Q: What chemical problem does this site pose?

A: The target, an ASCH domain-containing protein from Bacillota, presents partly greasy strands bordered by a helix and arginine-rich loops. A nanobody must cover that surface while accommodating the charges around it. Every structure and binding effect here is computed, not measured.

Q: The target's sequence is: MESTVKVLSLKEPWASLIAFGPKRIETRSWRTRYRGPLYIHASAARPSRSDPHIRELSELLPGREPACGLILCRCLLTGCVPMDEEFLSSMTDPTERLCGEYAPGRFAWLLGDVQVLSEPVPAKGRLGIWTFTLPDSQL

The starting nanobody, numbered sequentially rather than by an antibody scheme, is: QVQLVESGGGLVQPGGSLRLSCAASRSTYIPLIMGWYRQAPGKERESVASHELGGFIVYADSVKGRFTISRDNAKNTVYLQMNSLKPEDTAVYYCTTFYLRTGETSWGQGTQVTVSS

Predicted starting complex, target first:
Amino acid sequence: MESTVKVLSLKEPWASLIAFGPKRIETRSWRTRYRGPLYIHASAARPSRSDPHIRELSELLPGREPACGLILCRCLLTGCVPMDEEFLSSMTDPTERLCGEYAPGRFAWLLGDVQVLSEPVPAKGRLGIWTFTLPDSQL
Amino acid sequence: QVQLVESGGGLVQPGGSLRLSCAASRSTYIPLIMGWYRQAPGKERESVASHELGGFIVYADSVKGRFTISRDNAKNTVYLQMNSLKPEDTAVYYCTTFYLRTGETSWGQGTQVTVSS
């Protein structure tokens, strides 16, 4: 049996930071009304090992290689809120700040209940929230 | 440590109504988001309704027009008025909160709703 699921693509290491690390807020320039199960896909782009920001993020994922081109985990999208002045002044967690871009005009996508898939699923990424068919054994 | 206490679940006939409530305690802050999720046996947990501080509300398509979410900020309590209940609404209903200052999502223990004749 198979199920159609909703997927969001992120570059590495940000996708792995959700699946295996501490990242629970995804930051985007656009808002969604979707709430519910959301699968996290690591896009095909390979991170540059010479980028100091990538190195700093990678310290939150010790011993892990980039998982490019794979659906890694399921989570729940529980909120999608604008980064207004109150949000930016109140959201001070340094780890979340490191793992995202916090600026006016952007949106915070709130992720909970992260569950890593038993086996990662190869997939090509698409823009926005996209749909994919997964075998129920991966759910 | 936020504590969420749900109440109002139970057994009801098709077409009936229930009102769920969920009080958040052990915090002096008002949650940015309060919401309801549900999980039926053998199914994934799904969103039912969410209510952001400032009035932004999202409903699942399957409950629009039948369910109404509301908040009482003085009591730090979220409600779910469930009308025209159907057997497919049978599930454990979970309350959730998000507090901006902590950046954390919290879950209640759940309350059973059973719609059966």

In CDR2, the binder's Phe56 lies against the target's Arg31 and Arg33. Is predicted binding enhanced by F56V?

A: No, diminished, and the model finds no reliable pose. Valine probably lacks the reach and flat face that let a ring cover arginines.

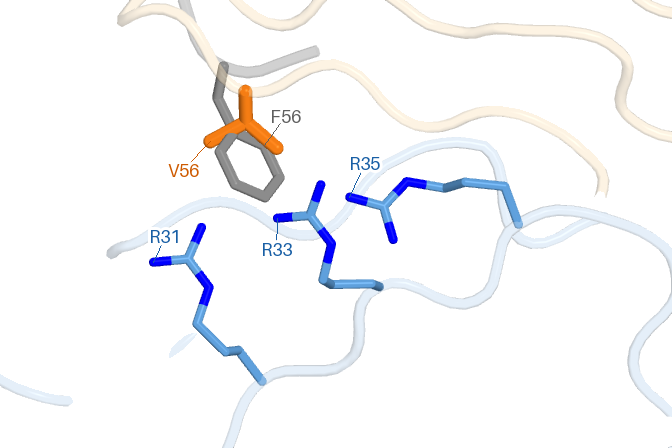
F56V near target Arg31, Arg33 and Arg35, with old side chains gray, new ones orange and target residues blue. Only one of the repeated predictions is pictured each time, with dashes for its possible hydrogen bonds; only those that persist from model to model count as bonds in the text.

Q: Binder Glu52 forms salt bridges with target Arg31 and Arg35, Phe56 is alongside, and CDR3's Phe98 touches target Leu110. Does combining E52I, F56W and F98I improve predicted binding?

A: No, it makes it worse, with placement uncertain. Removing an acid from beside arginines is a plausible cause, though the edits aren't separated.

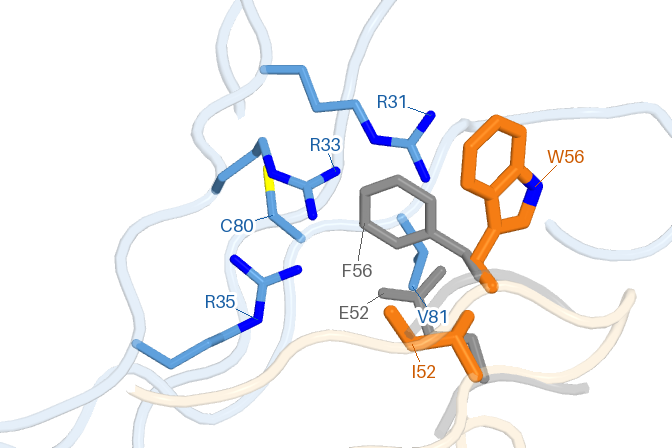
F56W and E52I, laid onto the earlier pose, near target Arg31, Arg33 and Arg35.

Q: Binder Thr105, in CDR3, has no lasting target contact. What's the verdict on T105L?

A: Favourable: predicted binding improves. Leucine reaches target Thr78, probably burying more nonpolar surface. This becomes the working design.

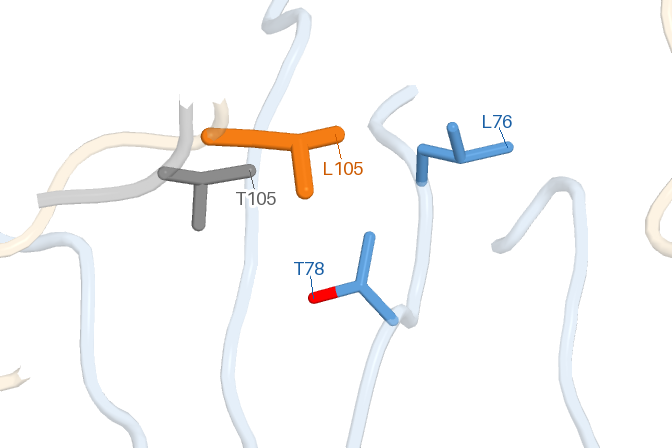
T105L near target Leu76 and Thr78.

Q: Binder Ser50 grazes target Arg35 and Thr78, Phe98 meets Leu110, and Leu105 meets Thr78. Are S50N, F98I and L105S bad news?

A: Yes, predicted binding suffers. Asn50 remains peripheral and Ile98 touches Thr78 and Leu110, but Ser105 loses contact and binder Ile33 leaves Leu110. Thinner coverage of the strands may be responsible.

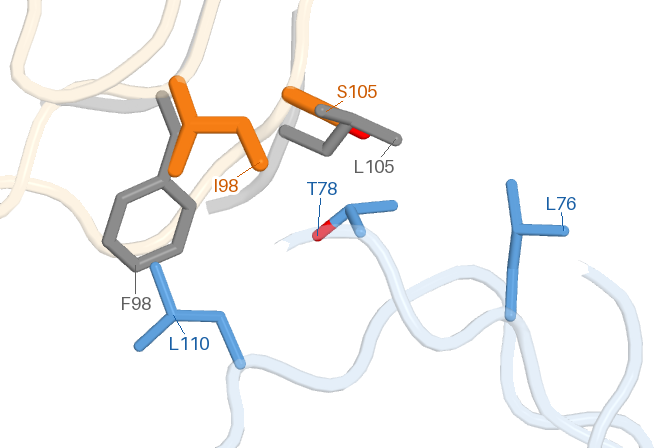
F98I and L105S near target Leu76, Thr78 and Leu110.

Q: Binder Ile30, in CDR1, makes no steady contact. Is binding enhanced by I30R?

A: No, essentially unaltered in the prediction. Arg30 finds no partner either, although binder Leu32 gains target Leu110. The edit isn't kept.

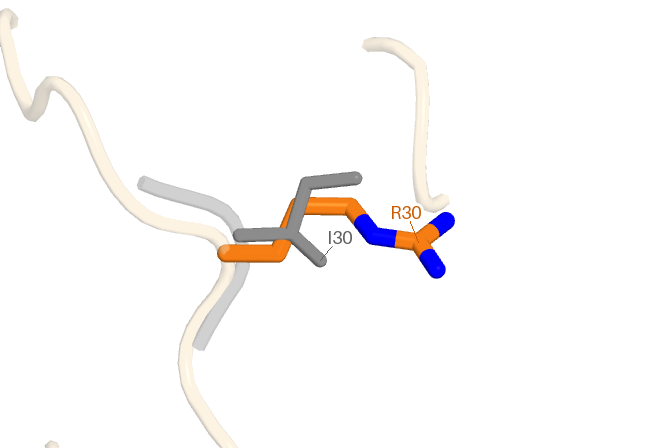
I30R, with no target residue close enough to draw.

Q: In CDR2, Ser50 skims target Thr78, Glu52 engages Arg31, Arg35 and the Cys80 backbone, Phe56 covers Arg31 and Arg33, and Val58 meets Arg35. Does the set S50R, E52D, F56W and V58M improve predicted binding?

A: No, it's far worse, without a dependable pose. Adding positive charge near arginines while shortening the acid could both hurt, as could the extra bulk.

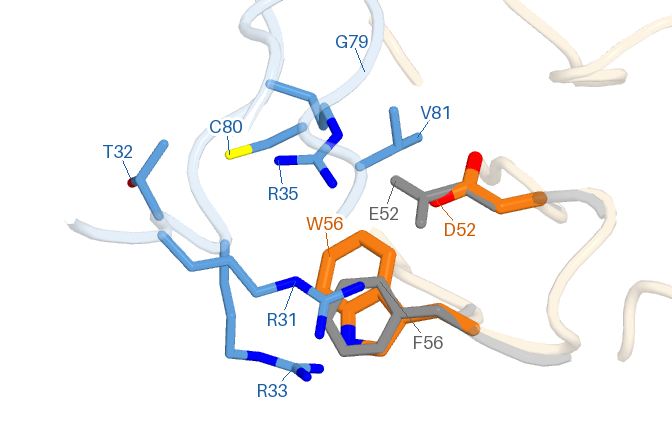
E52D and F56W, laid onto the earlier pose, near target Arg31, Arg33, Arg35 and Cys80.

Q: What's the verdict on V58Y alone, replacing the binder valine that rests on target Arg35?

A: Strongly unfavourable, with much weaker predicted binding and no trustworthy pose. There may be too little room for a ring here.

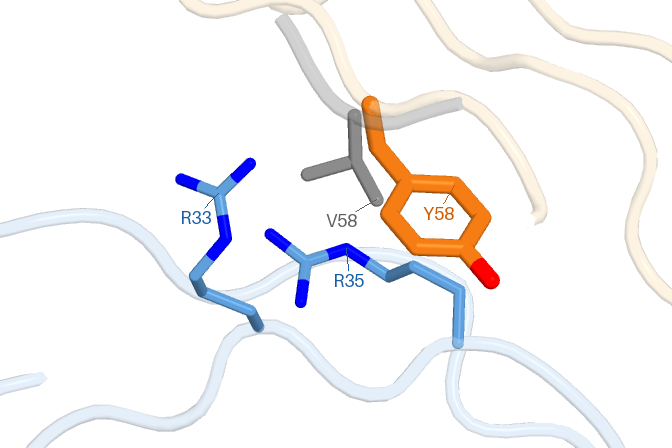
V58Y near target Arg33 and Arg35.

Q: Binder Ile33 contacts target Gly79 and Leu110, Phe56 contacts Arg31 and Arg33, and Ile57 brushes Arg33. Are I33M, F56Y and I57V bad news?

A: No, good news: predicted binding rises sharply. Met33 settles on Thr78, Tyr56 still covers Arg31 and hydrogen-bonds to Arg33, and Val57 stays marginal. Binder Ser50 gains a hydrogen bond to the Thr78 backbone, while some contact with target Val81 and Phe87 goes. The added polar bonds may help, but no edit can take sole credit. All three enter the working design.

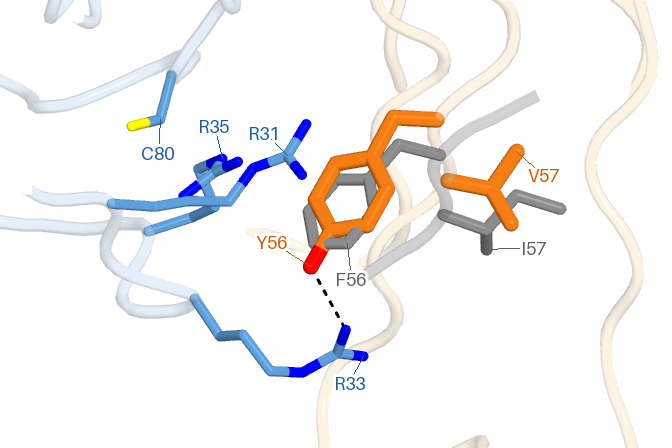
F56Y and I57V near target Arg31, Arg33 and Arg35.

Q: Binder Leu32 touches target Phe87 and Leu110; Leu53 touches Val81, Glu86 and Phe87; Leu100 touches Met91; Leu105 touches Thr78 and Gly112. Is predicted binding enhanced by L32Y, L53M, L100F and L105H?

A: No, diminished. Tyr32 adds Met91, Met53 keeps the same neighbours, Phe100 adds Ser90, and His105 hydrogen-bonds to Thr78. Binder Trp107 loses its hydrogen bond to target Asp113, but otherwise the contacts hardly explain the decline. The leucines stay.

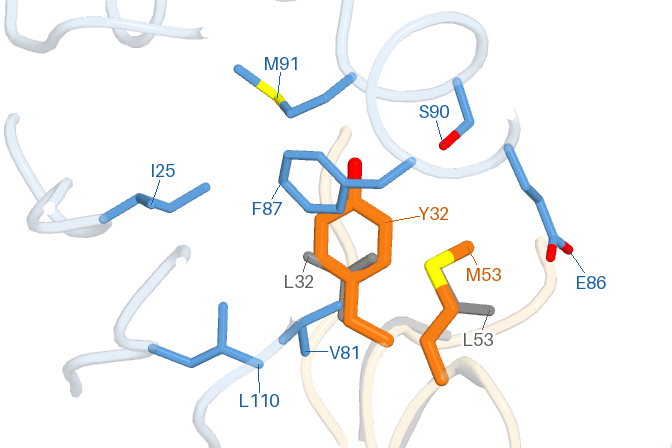
L32Y and L53M near target Val81, Phe87, Met91 and Leu110.

Q: Binder Ile30 and Glu104 have no steady partners, Arg101 grazes target Asp93, and Gly103 grazes Arg24 and Leu111. Does combining I30R, R101F, G103P and E104S improve predicted binding?

A: Yes. Arg30 now forms a salt bridge with target Glu86, Phe101 lies against Asp93, and Ser104 meets Arg24. Pro103 has no stable contact but may stiffen CDR3. Since I30R alone was neutral earlier, any benefit from it seems to depend on context. All four join the working design.

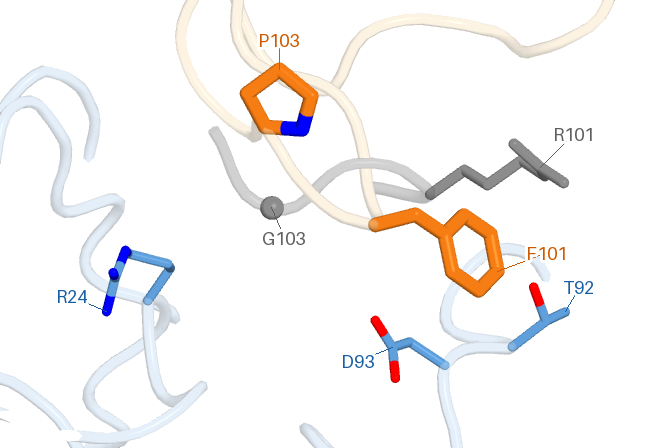
R101F and G103P near target Arg24, Thr92 and Asp93.

Q: Binder Glu52 now pairs with target Arg35, touches Gly79 and hydrogen-bonds to the Cys80 backbone. What's the verdict on E52V?

A: Very unfavourable: predicted binding falls steeply. Val52 touches only Val81, and the binder's Arg30 salt bridge and Ser50 hydrogen bond also disappear. New nonpolar contacts elsewhere don't compensate, suggesting that the glutamate anchors a wider polar network.

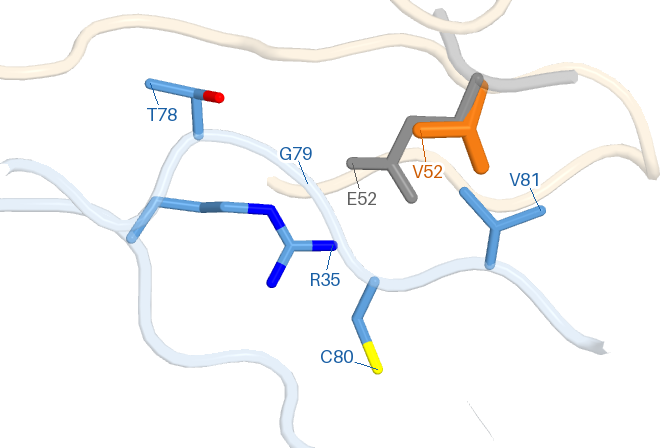
E52V near target Arg35, Gly79, Cys80 and Val81.

Q: Binder Leu32 meets target Phe87 and Leu110. Phe98 now spans Arg24, Ile25, Leu110 and Leu111, and Leu105 spans Thr78, Gly112 and Asp113. Are L32F, F98P and L105F bad news?

A: Yes, predicted binding suffers badly, and the pose is unresolved. Proline may distort the base of CDR3, and the new rings may crowd their neighbours.

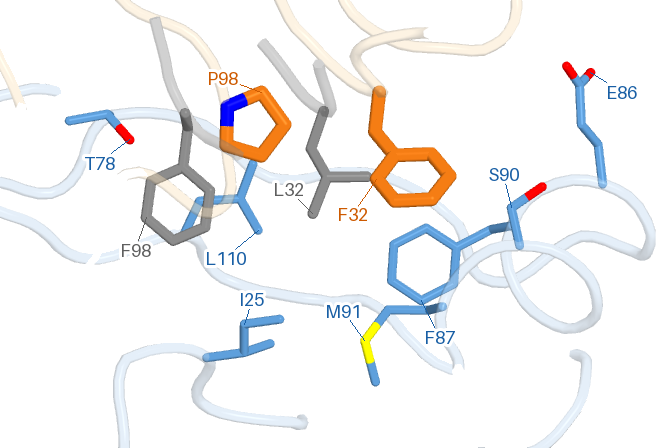
L32F and F98P near target Ile25, Phe87 and Leu110.

Q: Binder Leu53 sits by target Val81 and the helix, Tyr56 engages Arg31 and Arg33, Tyr59 skims Arg33, and Phe98 covers the patch around Leu110. Is predicted binding enhanced by L53F, Y56G, Y59F and F98G?

A: No, greatly diminished. Phe53 only brushes Val81, and the other three lose contact, despite a new backbone hydrogen bond from binder Gly55 to Arg31. Replacing two interface rings with glycine probably leaves gaps.

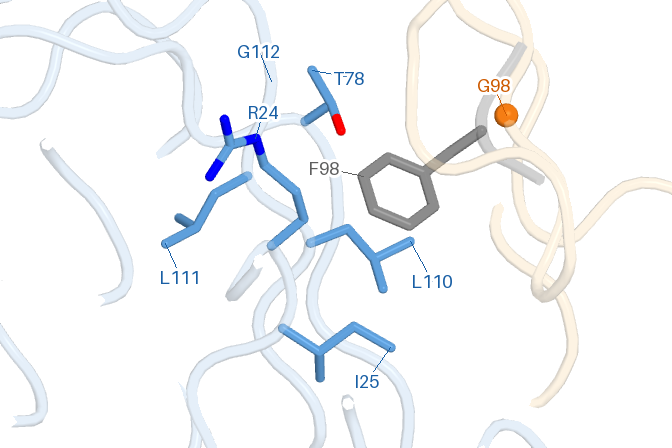
F98G near target Arg24, Ile25, Leu110 and Leu111.

Q: Binder Met33 and Leu105 both rest on target Thr78, with Phe98 nearby on Leu110. Does the set M33N, F98Y and L105E improve predicted binding?

A: No, it's much worse, with no convincing pose. Each edit adds polarity to a largely nonpolar contact, and Glu105 may be repelled by target Asp113.

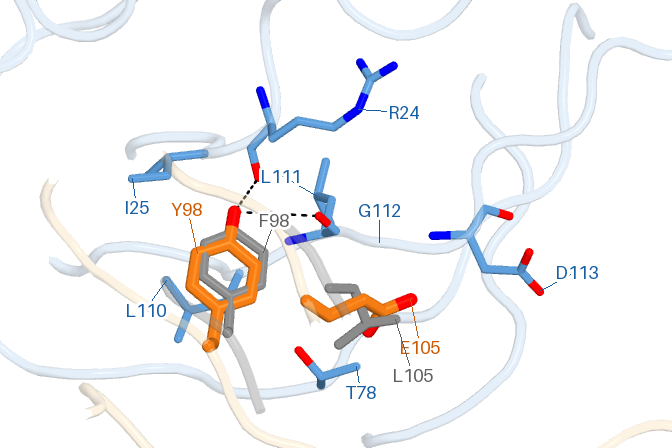
F98Y and L105E near target Thr78, Leu110 and Asp113.

Q: Binder Glu52 holds target Arg35 and the Cys80 backbone, Leu100 meets Met91, and Leu105 meets Thr78 and Gly112. What's the verdict on E52H, L100M and L105N?

A: Unfavourable, with weaker predicted binding. His52 hydrogen-bonds to Arg35 and the Cys80 backbone, Met100 adds Phe87 and Ser90, and Asn105 hydrogen-bonds to Thr78 and the Gly112 backbone. These may not repay the lost salt bridge and leucine packing. Binder Ser50 also loses its hydrogen bond.

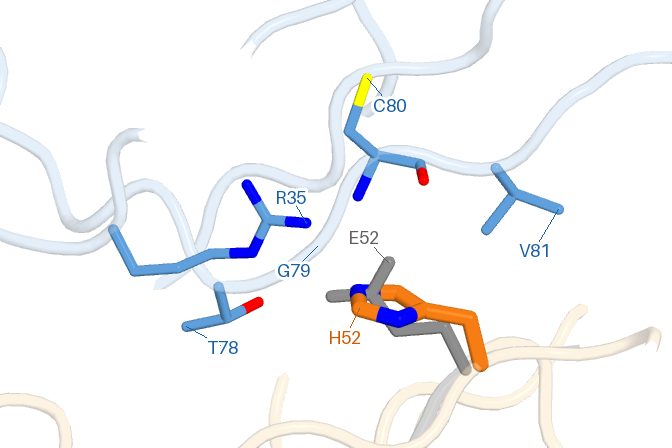
E52H near target Arg35, Gly79, Cys80 and Val81.

Q: Take binder Met33, Phe98 and Leu105 again, over target Thr78 and Leu110. Are M33N, F98R and L105K bad news?

A: Yes, predicted binding drops heavily, and placement is doubtful. Burying charges is costly, and Arg98 would sit near target Arg24. M33N, shared with the earlier polar trio, could also contribute.

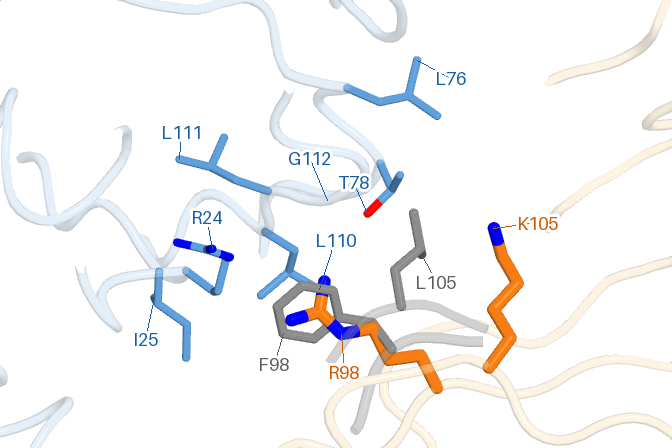
F98R and L105K near target Arg24, Thr78 and Leu110.

Q: Binder Met33 touches target Thr78, Glu52 pairs with Arg35, Gly54 has no steady contact, and Phe101 touches Asp93. Is predicted binding enhanced by M33Q, E52N, G54S and F101N?

A: No, severely diminished, and no pose is credible. Neutralising Glu52 is a likely contributor, given E52V, though the other edits may matter too.

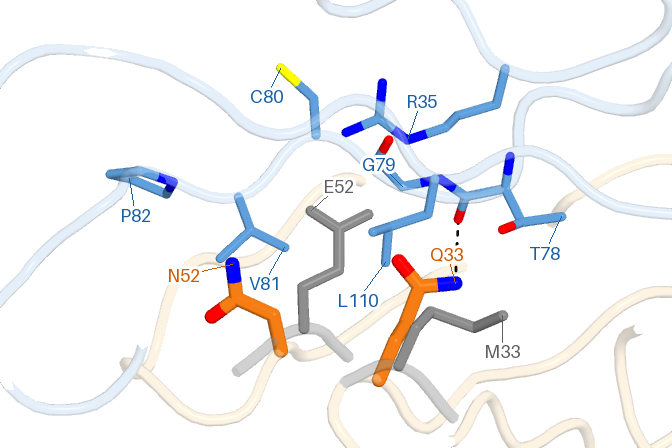
E52N and M33Q near target Arg35, Thr78 and Cys80.

Q: Which design comes out best overall?

A: The working design carrying I30R, I33M, F56Y, I57V, R101F, G103P, E104S and T105L. It has a confidently modelled interface and far better predicted binding than the start. Its sequence is: QVQLVESGGGLVQPGGSLRLSCAASRSTYRPLMMGWYRQAPGKERESVASHELGGYVVYADSVKGRFTISRDNAKNTVYLQMNSLKPEDTAVYYCTTFYLFTPSLSWGQGTQVTVSS

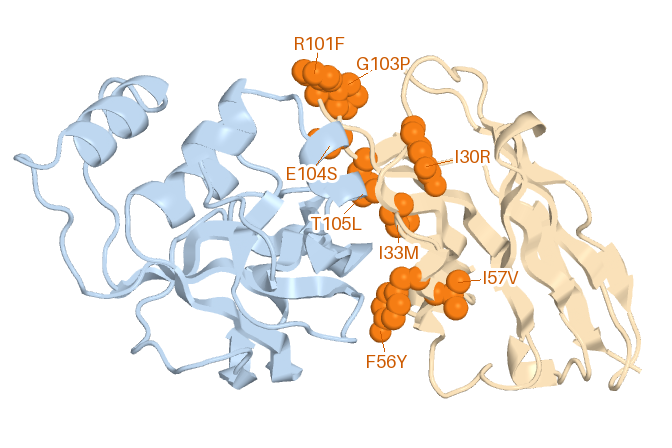
The final complex, with the target pale blue, the binder pale orange and changed side chains as orange spheres.

Q: So what does this target want from a binder?

A: The predictions favour a nonpolar centre with well-placed polar partners around it. Binder Leu32, Met33, Phe98 and Leu105 cover the strands around target Thr78 and Leu110, while Leu53 and Leu100 meet Phe87 and Met91. In the framework, Tyr37 and Trp107 rest on target Leu76, and Glu44 pairs with Arg74.

Facing the target's arginine loop, they favour glutamate at binder position 52, an aromatic such as tyrosine at 56, and compact valine at 58. Binder Arg30 can add a salt bridge to target Glu86, depending on context.

Single edits argue against valine at 52 or 56 and tyrosine at 58, and for leucine over threonine at 105. Grouped edits suggest, less firmly, avoiding polar or charged side chains at 33, 98 and 105, replacing Phe98 at all, or swapping the interface leucines for rings.